Designing a minibinder against thioredoxin

The starting design is an 86-residue minibinder that rests two helices and a loop against its target, a thioredoxin from Pseudomonadota. All structures and outcomes here are computed, and none has been checked by experiment.

Target: MSEHNAVKTVSDASFESDVLQASQPVLLDFWAQWCAPCKQIAPILEELAQTYQGVQIAKINVEQHPATAARFGVRGIPTLILFKNGAVVEQIVGAPSKAKLEAFLEQHLSL

Starting design: SPEEEERDARTAEMLARLALQAAAAGEPLFYENLRRLLRRQARKMDPRRARRVLRELLRDYRRLARENGIDTREAERVFEEVLREL

In silico complex, binder last:
């Protein structure tokens, strides 16, 4: 059994297989190195990846992989999009608190 | 192709919005990061396509900056620098 307790790195090339074709929900973090709020939530996402087993937390660097961000109309970062069964379920724009992220995941995940 | 050009235009607009976000926030090293971003995008495509995409990005950036009262003079120099490299 493989435990995915880390935030997964996604590229434009891997997006279909890693996100849309994933067997479980994927929370995808759109980020860039120069984005201070993105760096603020990164450790929270790493912690949540270890806590929540019913979701794969992932990240995609929009500077290196801009096509996915453009495809989904990302207009600011950080943006977190929850994908489930190959479809967008919901999104959060900006840098949410840990509590908001926990409530968001619990609201949209089957327990 | 028309489909490729449309995808390029969406990418250019998205990157322009992200660049403006960084500029408005006063992100350190903004001009160095902008230069790196533009060069990375240019390397992904042939020179004619890269020139078109970067000029669309510049056009979108100017529009967004004007709407937000942000000076574009130094950013435009960075755009021209990268365009000259193509």
């Amino acid at each position: 059994m493989s435990e995915h307790n880390a935030v997964k790195t996604v590229s434009d090339a891997s997006f279909e297989s890693d996100v849309l074709q994933a067997s479980q929900p994927v929370l995808l973090d759109f980020w860039a190195q120069w984005c201070a709020p993105c760096k603020q939530i990164a450790p929270i996402l790493e912690e949540l990846a270890q806590t929540y087993q019913g979701v794969q937390i992932a990240k995609i660097n929009v500077e290196q992989h801009p096509a996915t961000a453009a495809r989904f109309g990302v207009r600011g970062i950080p943006t977190l999009i929850l994908f489930k069964n190959g479809a967008v379920v919901e999104q959060i724009v900006g840098a949410p608190s840990k509590a908001k992220l926990e409530a968001f995941l619990e609201q949209h995940l089957s327990l | 192709s028309p489909e490729e050009e449309e995808r390029d235009a969406r990418t250019a607009e998205m990157l322009a919005r992200l660049a403006l976000q960084a500029a408005a926030a006063g992100e350190p090293l903004f001009y160095e990061n902008l230069r790196r971003l533009l060069r990375r995008q240019a390397r992904k495509m042939d020179p004619r396509r890269a020139r078109r995409v970067l000029r669309e990005l510049l056009r979108d950036y100017r529009r967004l900056a004007r709407e937000n009262g942000i000076d574009t003079r130094e950013a435009e120099r960075v755009f021209e620098e990268v365009l000259r490299e193509l």

On the binder's first helix, Thr11, Met14 and Leu15 gather around the target's Pro66, and Arg17 lies against the target's Arg75. Binder Leu18 and Gln21 reach the target's Gly76 and Ile77, while binder Leu18, Ala22, Glu27 and Asn33 surround its Trp34. The second helix faces the target's Glu63 and Gln64 through Arg36, Leu37, Arg40, Gln41 and Lys44.

Every substitution is in the binder. Each mutant is built on, and compared with, the best design so far, called the template.

1. Judge the R40I mutant: does predicted binding drop? Yes, it drops sharply. Binder Arg40 forms a salt bridge with the target's Glu63 and lies against its Gln64, whereas the mutant cannot be placed reliably on the target. A branched, greasy isoleucine probably suits this polar loop less well than a long, flexible side chain with a polar tip.

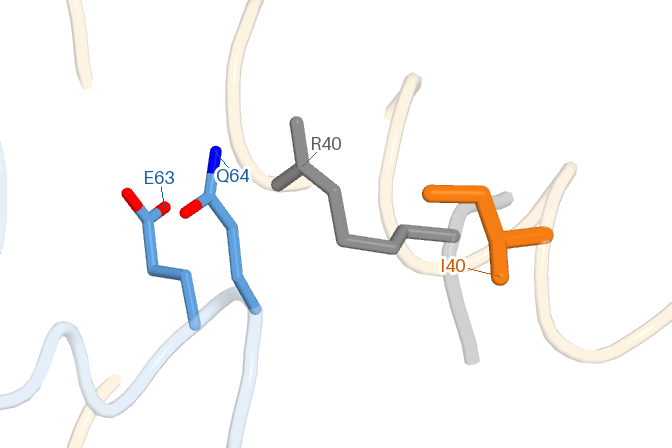
R40I beside target Glu63 and Gln64, with the old side chain in gray, the new one in orange and target residues in blue. Here and below, any dashes link polar atoms that lie close in one sampled model; only those that persist from model to model count as bonds in the text.

2. Which direction does the predicted affinity move with L37Q? Steeply downward. Binder Leu37 rests against the target's Glu63, and with glutamine the binding pose becomes uncertain. Although Glu63 is charged, its stem offers a nonpolar surface, which leucine may cover better than an amide can.

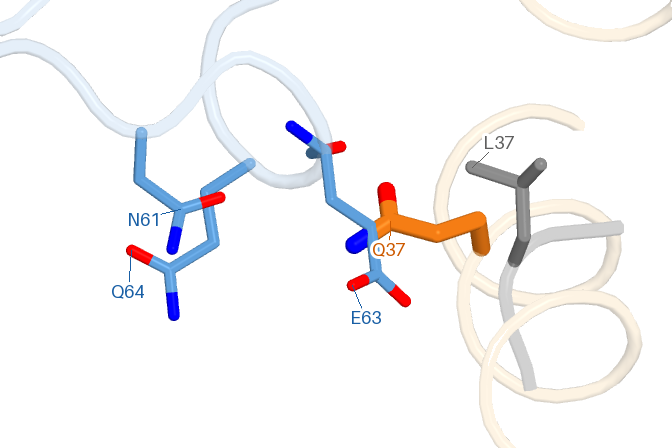
L37Q, overlaid on the template's pose, near target Asn61, Glu63 and Gln64.

3. Is R10E predicted to hold the target more firmly than the template does? No, less firmly. Binder Arg10 only grazes the target's Ala70, yet the mutant has no dependable pose. So faint a contact does not explain the loss, though reversing the charge may matter.

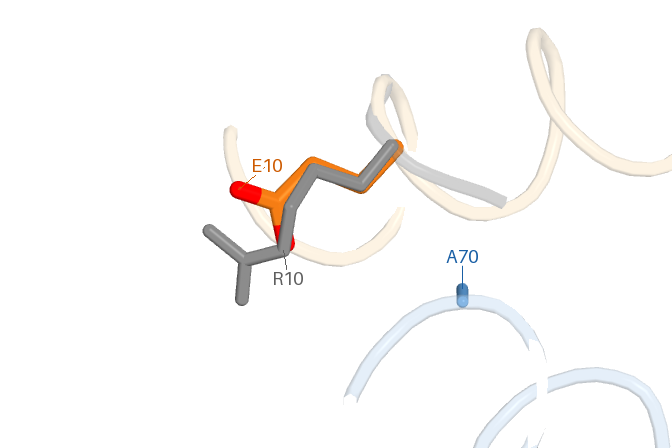
R10E near target Ala70.

4. Does modelled binding fall with L18H+Q21K+K44E? Yes, a long way. In the template, Leu18 sits among the target's Trp34, Val62, Gly76 and Ile77, while Gln21 and Lys44 hydrogen-bond to the backbone of target Ile77 and Gln64, respectively. The mutant's placement is unresolved. A polar histidine in nonpolar surroundings could be costly, as could disturbing either hydrogen bond, but the effects cannot be separated.

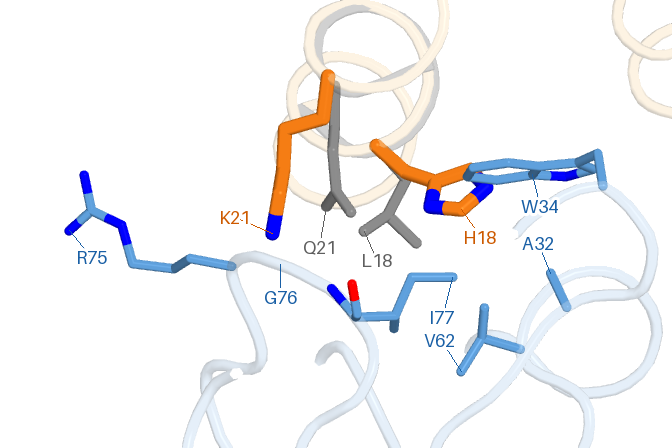
L18H and Q21K, overlaid on the template's pose, near target Trp34, Val62, Gly76 and Ile77.

5. Which way does R17H shift the expected affinity? Upward. Binder Arg17 holds a positive charge close to the target's Arg75. Histidine, usually neutral, keeps the contact, and binder Glu13 now forms a salt bridge with Arg75. The gain plausibly comes from trading repulsion for attraction. This mutant becomes the template.

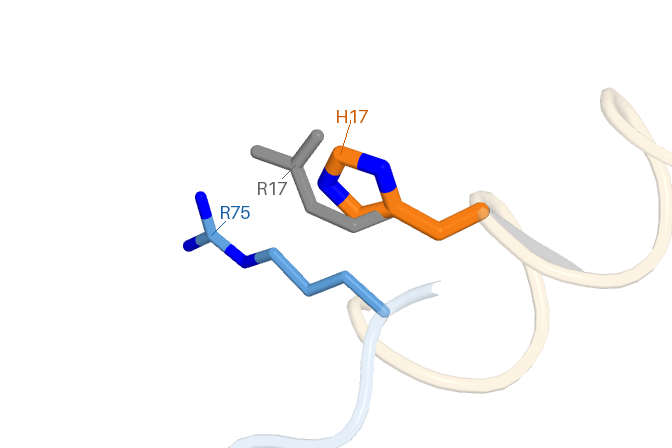
R17H beside target Arg75.

6. Does M14D leave the target more firmly bound in the prediction? No, far less firmly. Binder Met14 covers the target's Pro66, Ala69 and Ala70, and with aspartate no convincing pose emerges. This nonpolar stretch of helix likely offers a short, charged side chain nothing to replace the water it would shed.

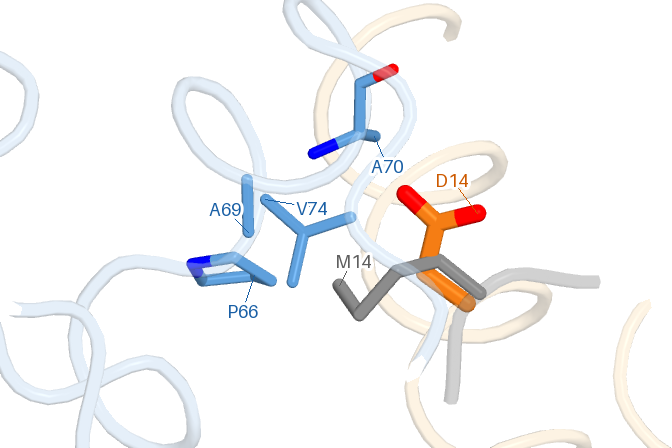
M14D, overlaid on the template's pose, near target Pro66, Ala69, Ala70 and Val74.

7. Consider L15A+L18F+Q21R: does predicted binding drop? Yes, severely. In the template, Leu15 brushes the target's Val62 and Pro66, Leu18 nestles between its Trp34 and Ile77, and Gln21 bonds to the Ile77 backbone. The mutant cannot be positioned with confidence. Alanine may leave a gap, and phenylalanine or arginine may crowd the site, but this mutant singles out none of them.

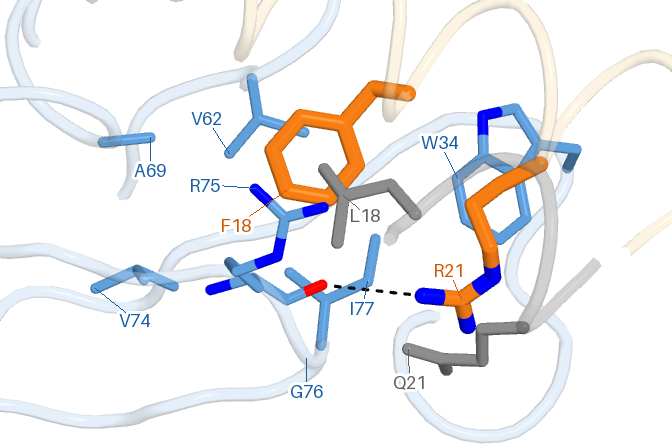
L18F and Q21R near target Trp34, Val62, Gly76 and Ile77.

8. Where does the computed affinity go with M14F? Up. Binder Phe14 keeps methionine's contacts with the target's Pro66, Ala69 and Ala70 and also reaches its Val62 and Val74. The broad ring seems to fill this hydrophobic patch more completely. Elsewhere, binder Gln21 gains contact with target Trp34, while binder Leu18 leaves target Gly76 and binder Gln41 loses its hydrogen bond to the target's Glu63 backbone. M14F joins the template.

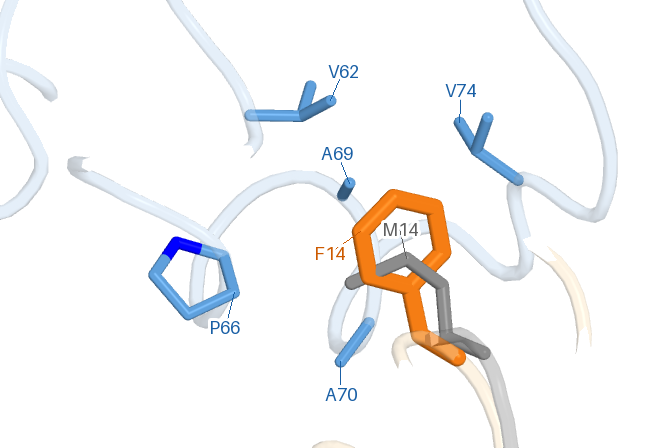
M14F among target Val62, Pro66, Ala69, Ala70 and Val74.

9. Should we expect F14D+H17F+Q21R to bind more firmly than the template? No, much less firmly. The substitutions replace Phe14 on the hydrophobic patch, His17 against the target's Arg75, and Gln21 at its Trp34 and Ile77. No reliable pose remains. Aspartate at position 14 was already damaging alone and may be enough to explain this, so little can be concluded about the other two.

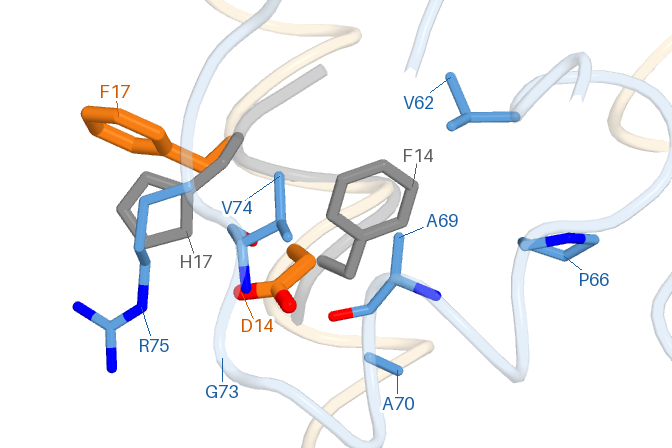
F14D and H17F, overlaid on the template's pose, near target Pro66, Ala69, Val74 and Arg75.

10. Judge R40E: does modelled binding weaken? No, it holds about steady. In this template, Arg40 touches the target's Gln64 without a salt bridge to Glu63, and glutamate keeps that contact. Binder Arg36 regains a salt bridge to target Glu63, and binder Gln41 bonds to that residue's backbone again. Set beside R40I, made on an earlier template, this suggests that a flexible polar side chain matters more than the sign of its charge. The template keeps Arg40.

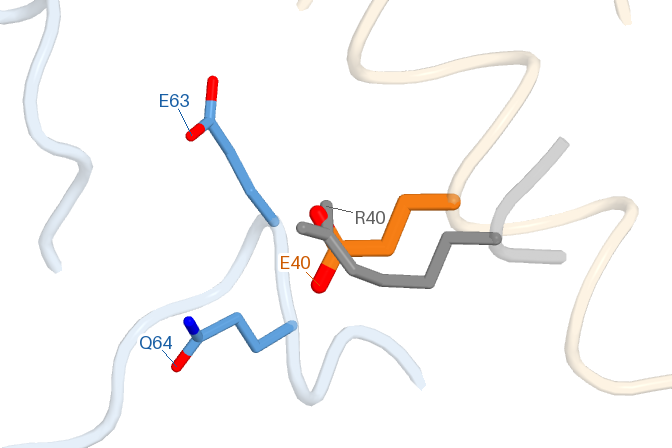
R40E beside target Glu63 and Gln64.

11. Which direction does the predicted affinity take with A22V+E27D+L37N? Far downward. The template's Ala22 and Glu27 flank the target's Trp34, and its Leu37 lies against target Glu63. The mutant's pose is in doubt. Asparagine at position 37 echoes the unfavorable glutamine there, although a bulkier valine or shorter aspartate beside Trp34 could also contribute.

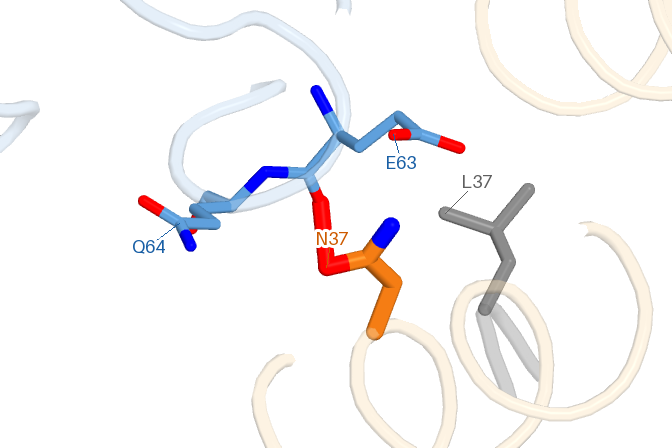
L37N near target Glu63 and Gln64.

12. Is the target predicted to be held more tightly by L18R+R40A+K44P? No, far more loosely. In the template, Leu18 contacts the target's Trp34, Val62 and Ile77, while Arg40 and Lys44 engage its Gln64. The mutant has no trustworthy placement. Arginine brings charge to a hydrophobic site, alanine has little reach, and proline tends to break helices, so any of them could be responsible.

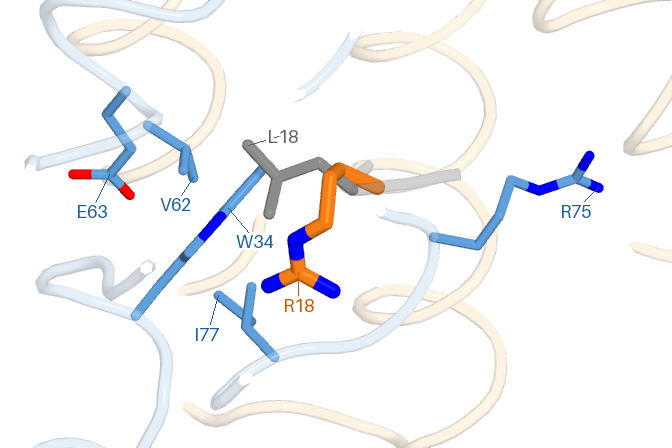
L18R near target Trp34, Val62 and Ile77.

13. Does expected binding drop with L15A alone? Yes, it drops heavily. Binder Leu15 leans on the target's Pro66, and with alanine the pose is no longer well defined. Leucine's bulk probably helps enclose the proline, and may also support the binder's own fold. This substitution could therefore have been enough to spoil mutant 7.

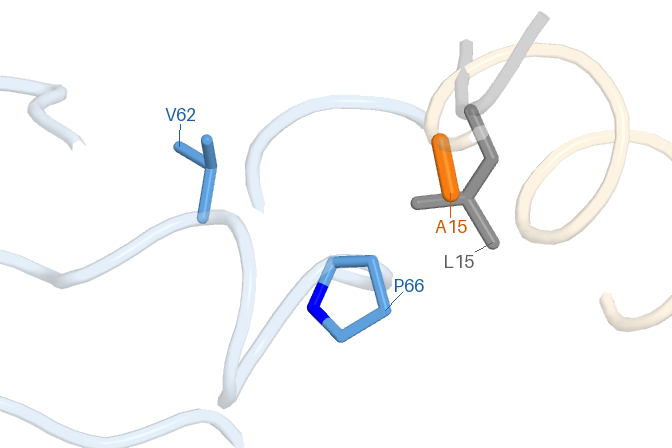
L15A near target Val62 and Pro66.

14. Which way does T11V+A19V+A24E move the modelled affinity? Upward. Binder Thr11 touches the target's Pro66, and valine, similar in shape but without the hydroxyl, touches Ala67 as well. Positions 19 and 24 have no consistent target contact before or after. Binder Gln21 settles against target Ile77, and binder Gln41 recovers its bond to the target's Glu63 backbone. A better nonpolar fit at position 11 is plausible, but the gain belongs to the set, and all three enter the template.

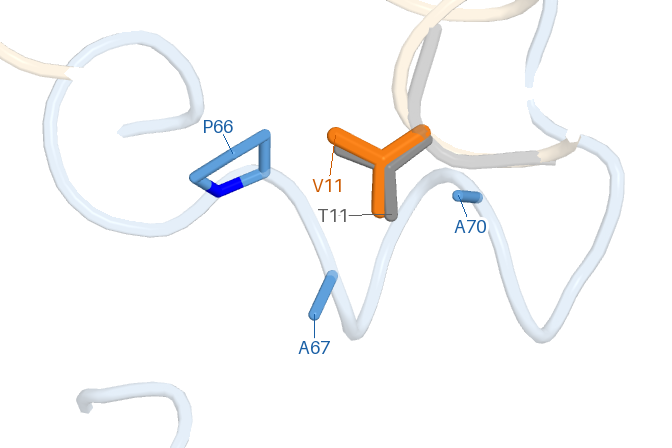
T11V near target Pro66, Ala67 and Ala70.

15. Does E13F give a firmer predicted hold than the template? No, a much weaker one. Binder Glu13 forms a salt bridge with the target's Arg75. Phenylalanine still lies against that arginine but cannot offset its charge, which suggests that the charge pairing is worth more here than contact alone.

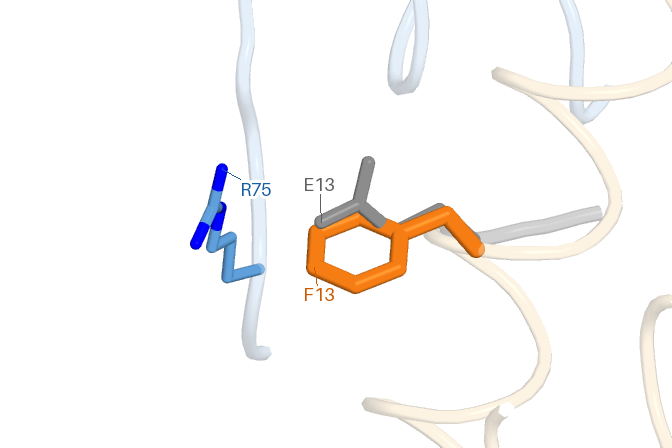
E13F beside target Arg75.

16. Consider R10K: does computed binding fall? No, it stays about level. Lysine at binder position 10 skims the target's Ala70 just as arginine does. Given the loss with glutamate, keeping a positive charge may be what counts, though the contacts do not show why. Arg10 stays in the template.

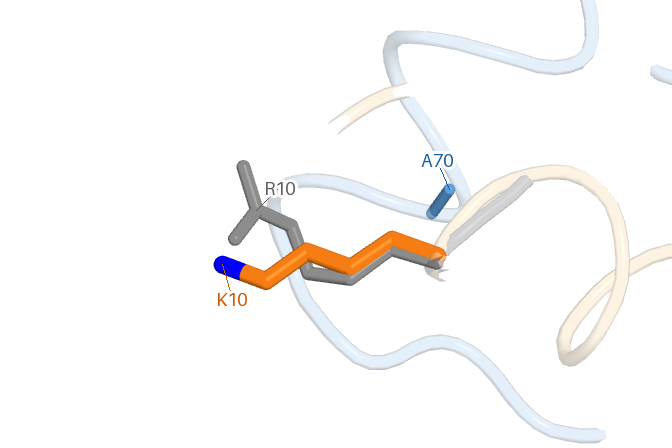
R10K near target Ala70.

17. Where does the expected affinity move with Q41N? Essentially nowhere. Binder Gln41 hydrogen-bonds to the backbone of the target's Glu63, while the shorter asparagine makes only glancing contact with target Glu63 and Pro66. That bond appears dispensable, consistent with its absence after M14F. The template retains Gln41.

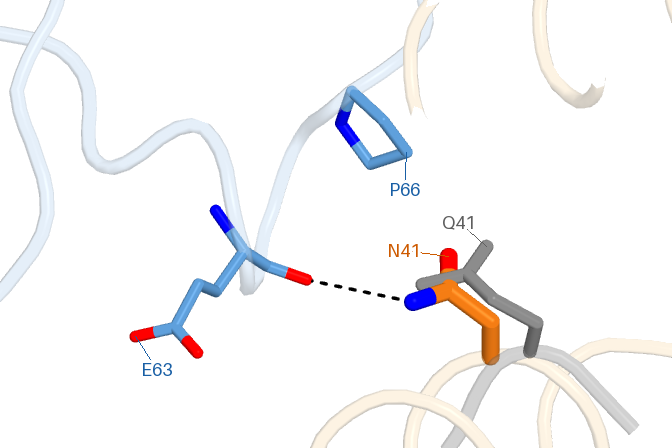
Q41N near target Glu63 and Pro66.

18. Is E27F predicted to bind the target more firmly than the template? No, about as firmly. Glutamate and phenylalanine at this binder loop position both rest against the target's Trp34. Either the stem of glutamate or an aromatic ring seems able to supply the contact, and Glu27 is kept.

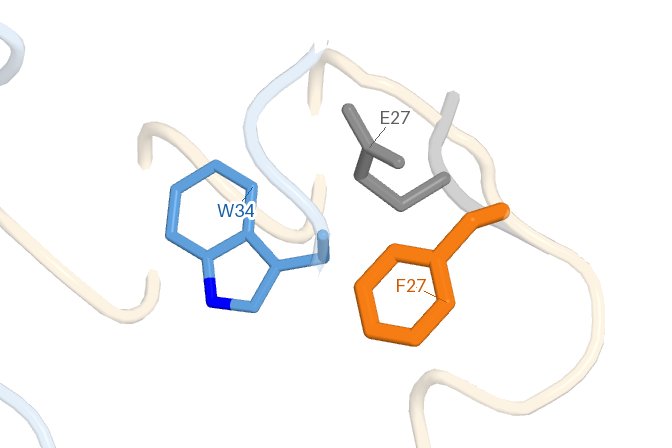
E27F beside target Trp34.

19. Judge V11F: does predicted binding drop? Yes, by a large margin. Binder Val11 meets the target's Pro66 and Ala67, whereas phenylalanine keeps only Pro66. The ring is probably too large to sit closely in a spot that accommodates threonine and valine. The template is unchanged.

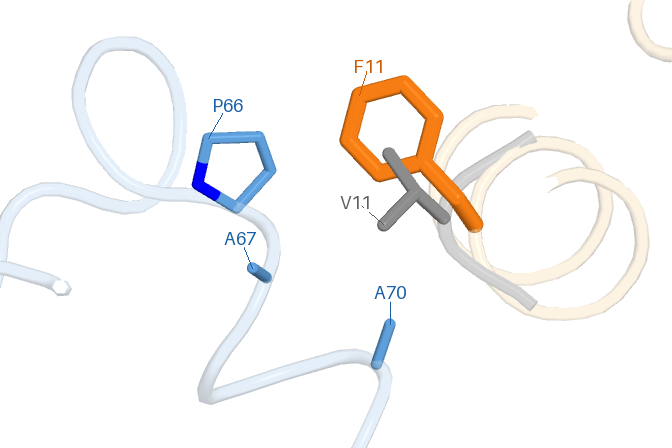
V11F near target Pro66, Ala67 and Ala70.

The best design overall is mutant 14, which carries T11V+M14F+R17H+A19V+A24E. It is predicted to bind far better than the starting design, with a confidently modelled interface.

Final design: SPEEEERDARVAEFLAHLVLQAAEAGEPLFYENLRRLLRRQARKMDPRRARRVLRELLRDYRRLARENGIDTREAERVFEEVLREL

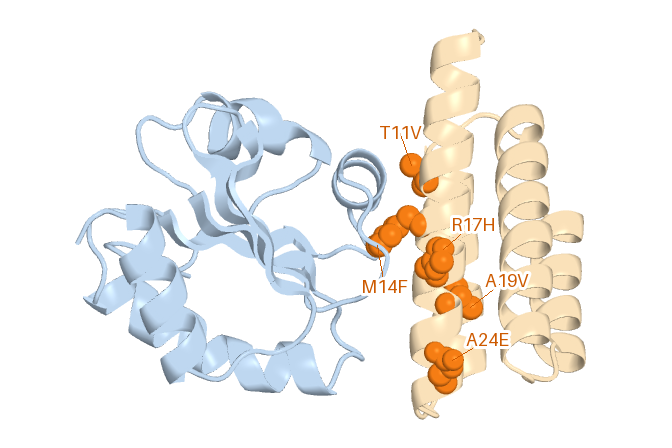
The whole final complex, with the target in pale blue, the binder in pale orange and side chains that differ from the start as orange spheres.

For this target, the predictions favor a close hydrophobic fit around its Pro66, supplied by the binder's first helix. Position 14 does best with phenylalanine, reaching the target's Val62 and Val74, position 15 with the bulk of leucine, and position 11 with a compact residue such as valine. Beside the target's Arg75, they favor glutamate at binder position 13 and histidine over arginine at 17.

Binder Leu18 and Gln21 cover the target's Trp34 and Ile77 and seem worth keeping, although they were changed only alongside other substitutions. Along the target's Glu63 and Gln64, the predictions favor leucine at binder position 37 and a flexible polar residue of either charge at 40. They tolerate lysine at 10, phenylalanine at 27 and asparagine at 41.

The binder substitutions they argue against are glutamate at 10, phenylalanine at 11 or 13, aspartate at 14, alanine at 15, a polar amide at 37 and isoleucine at 40.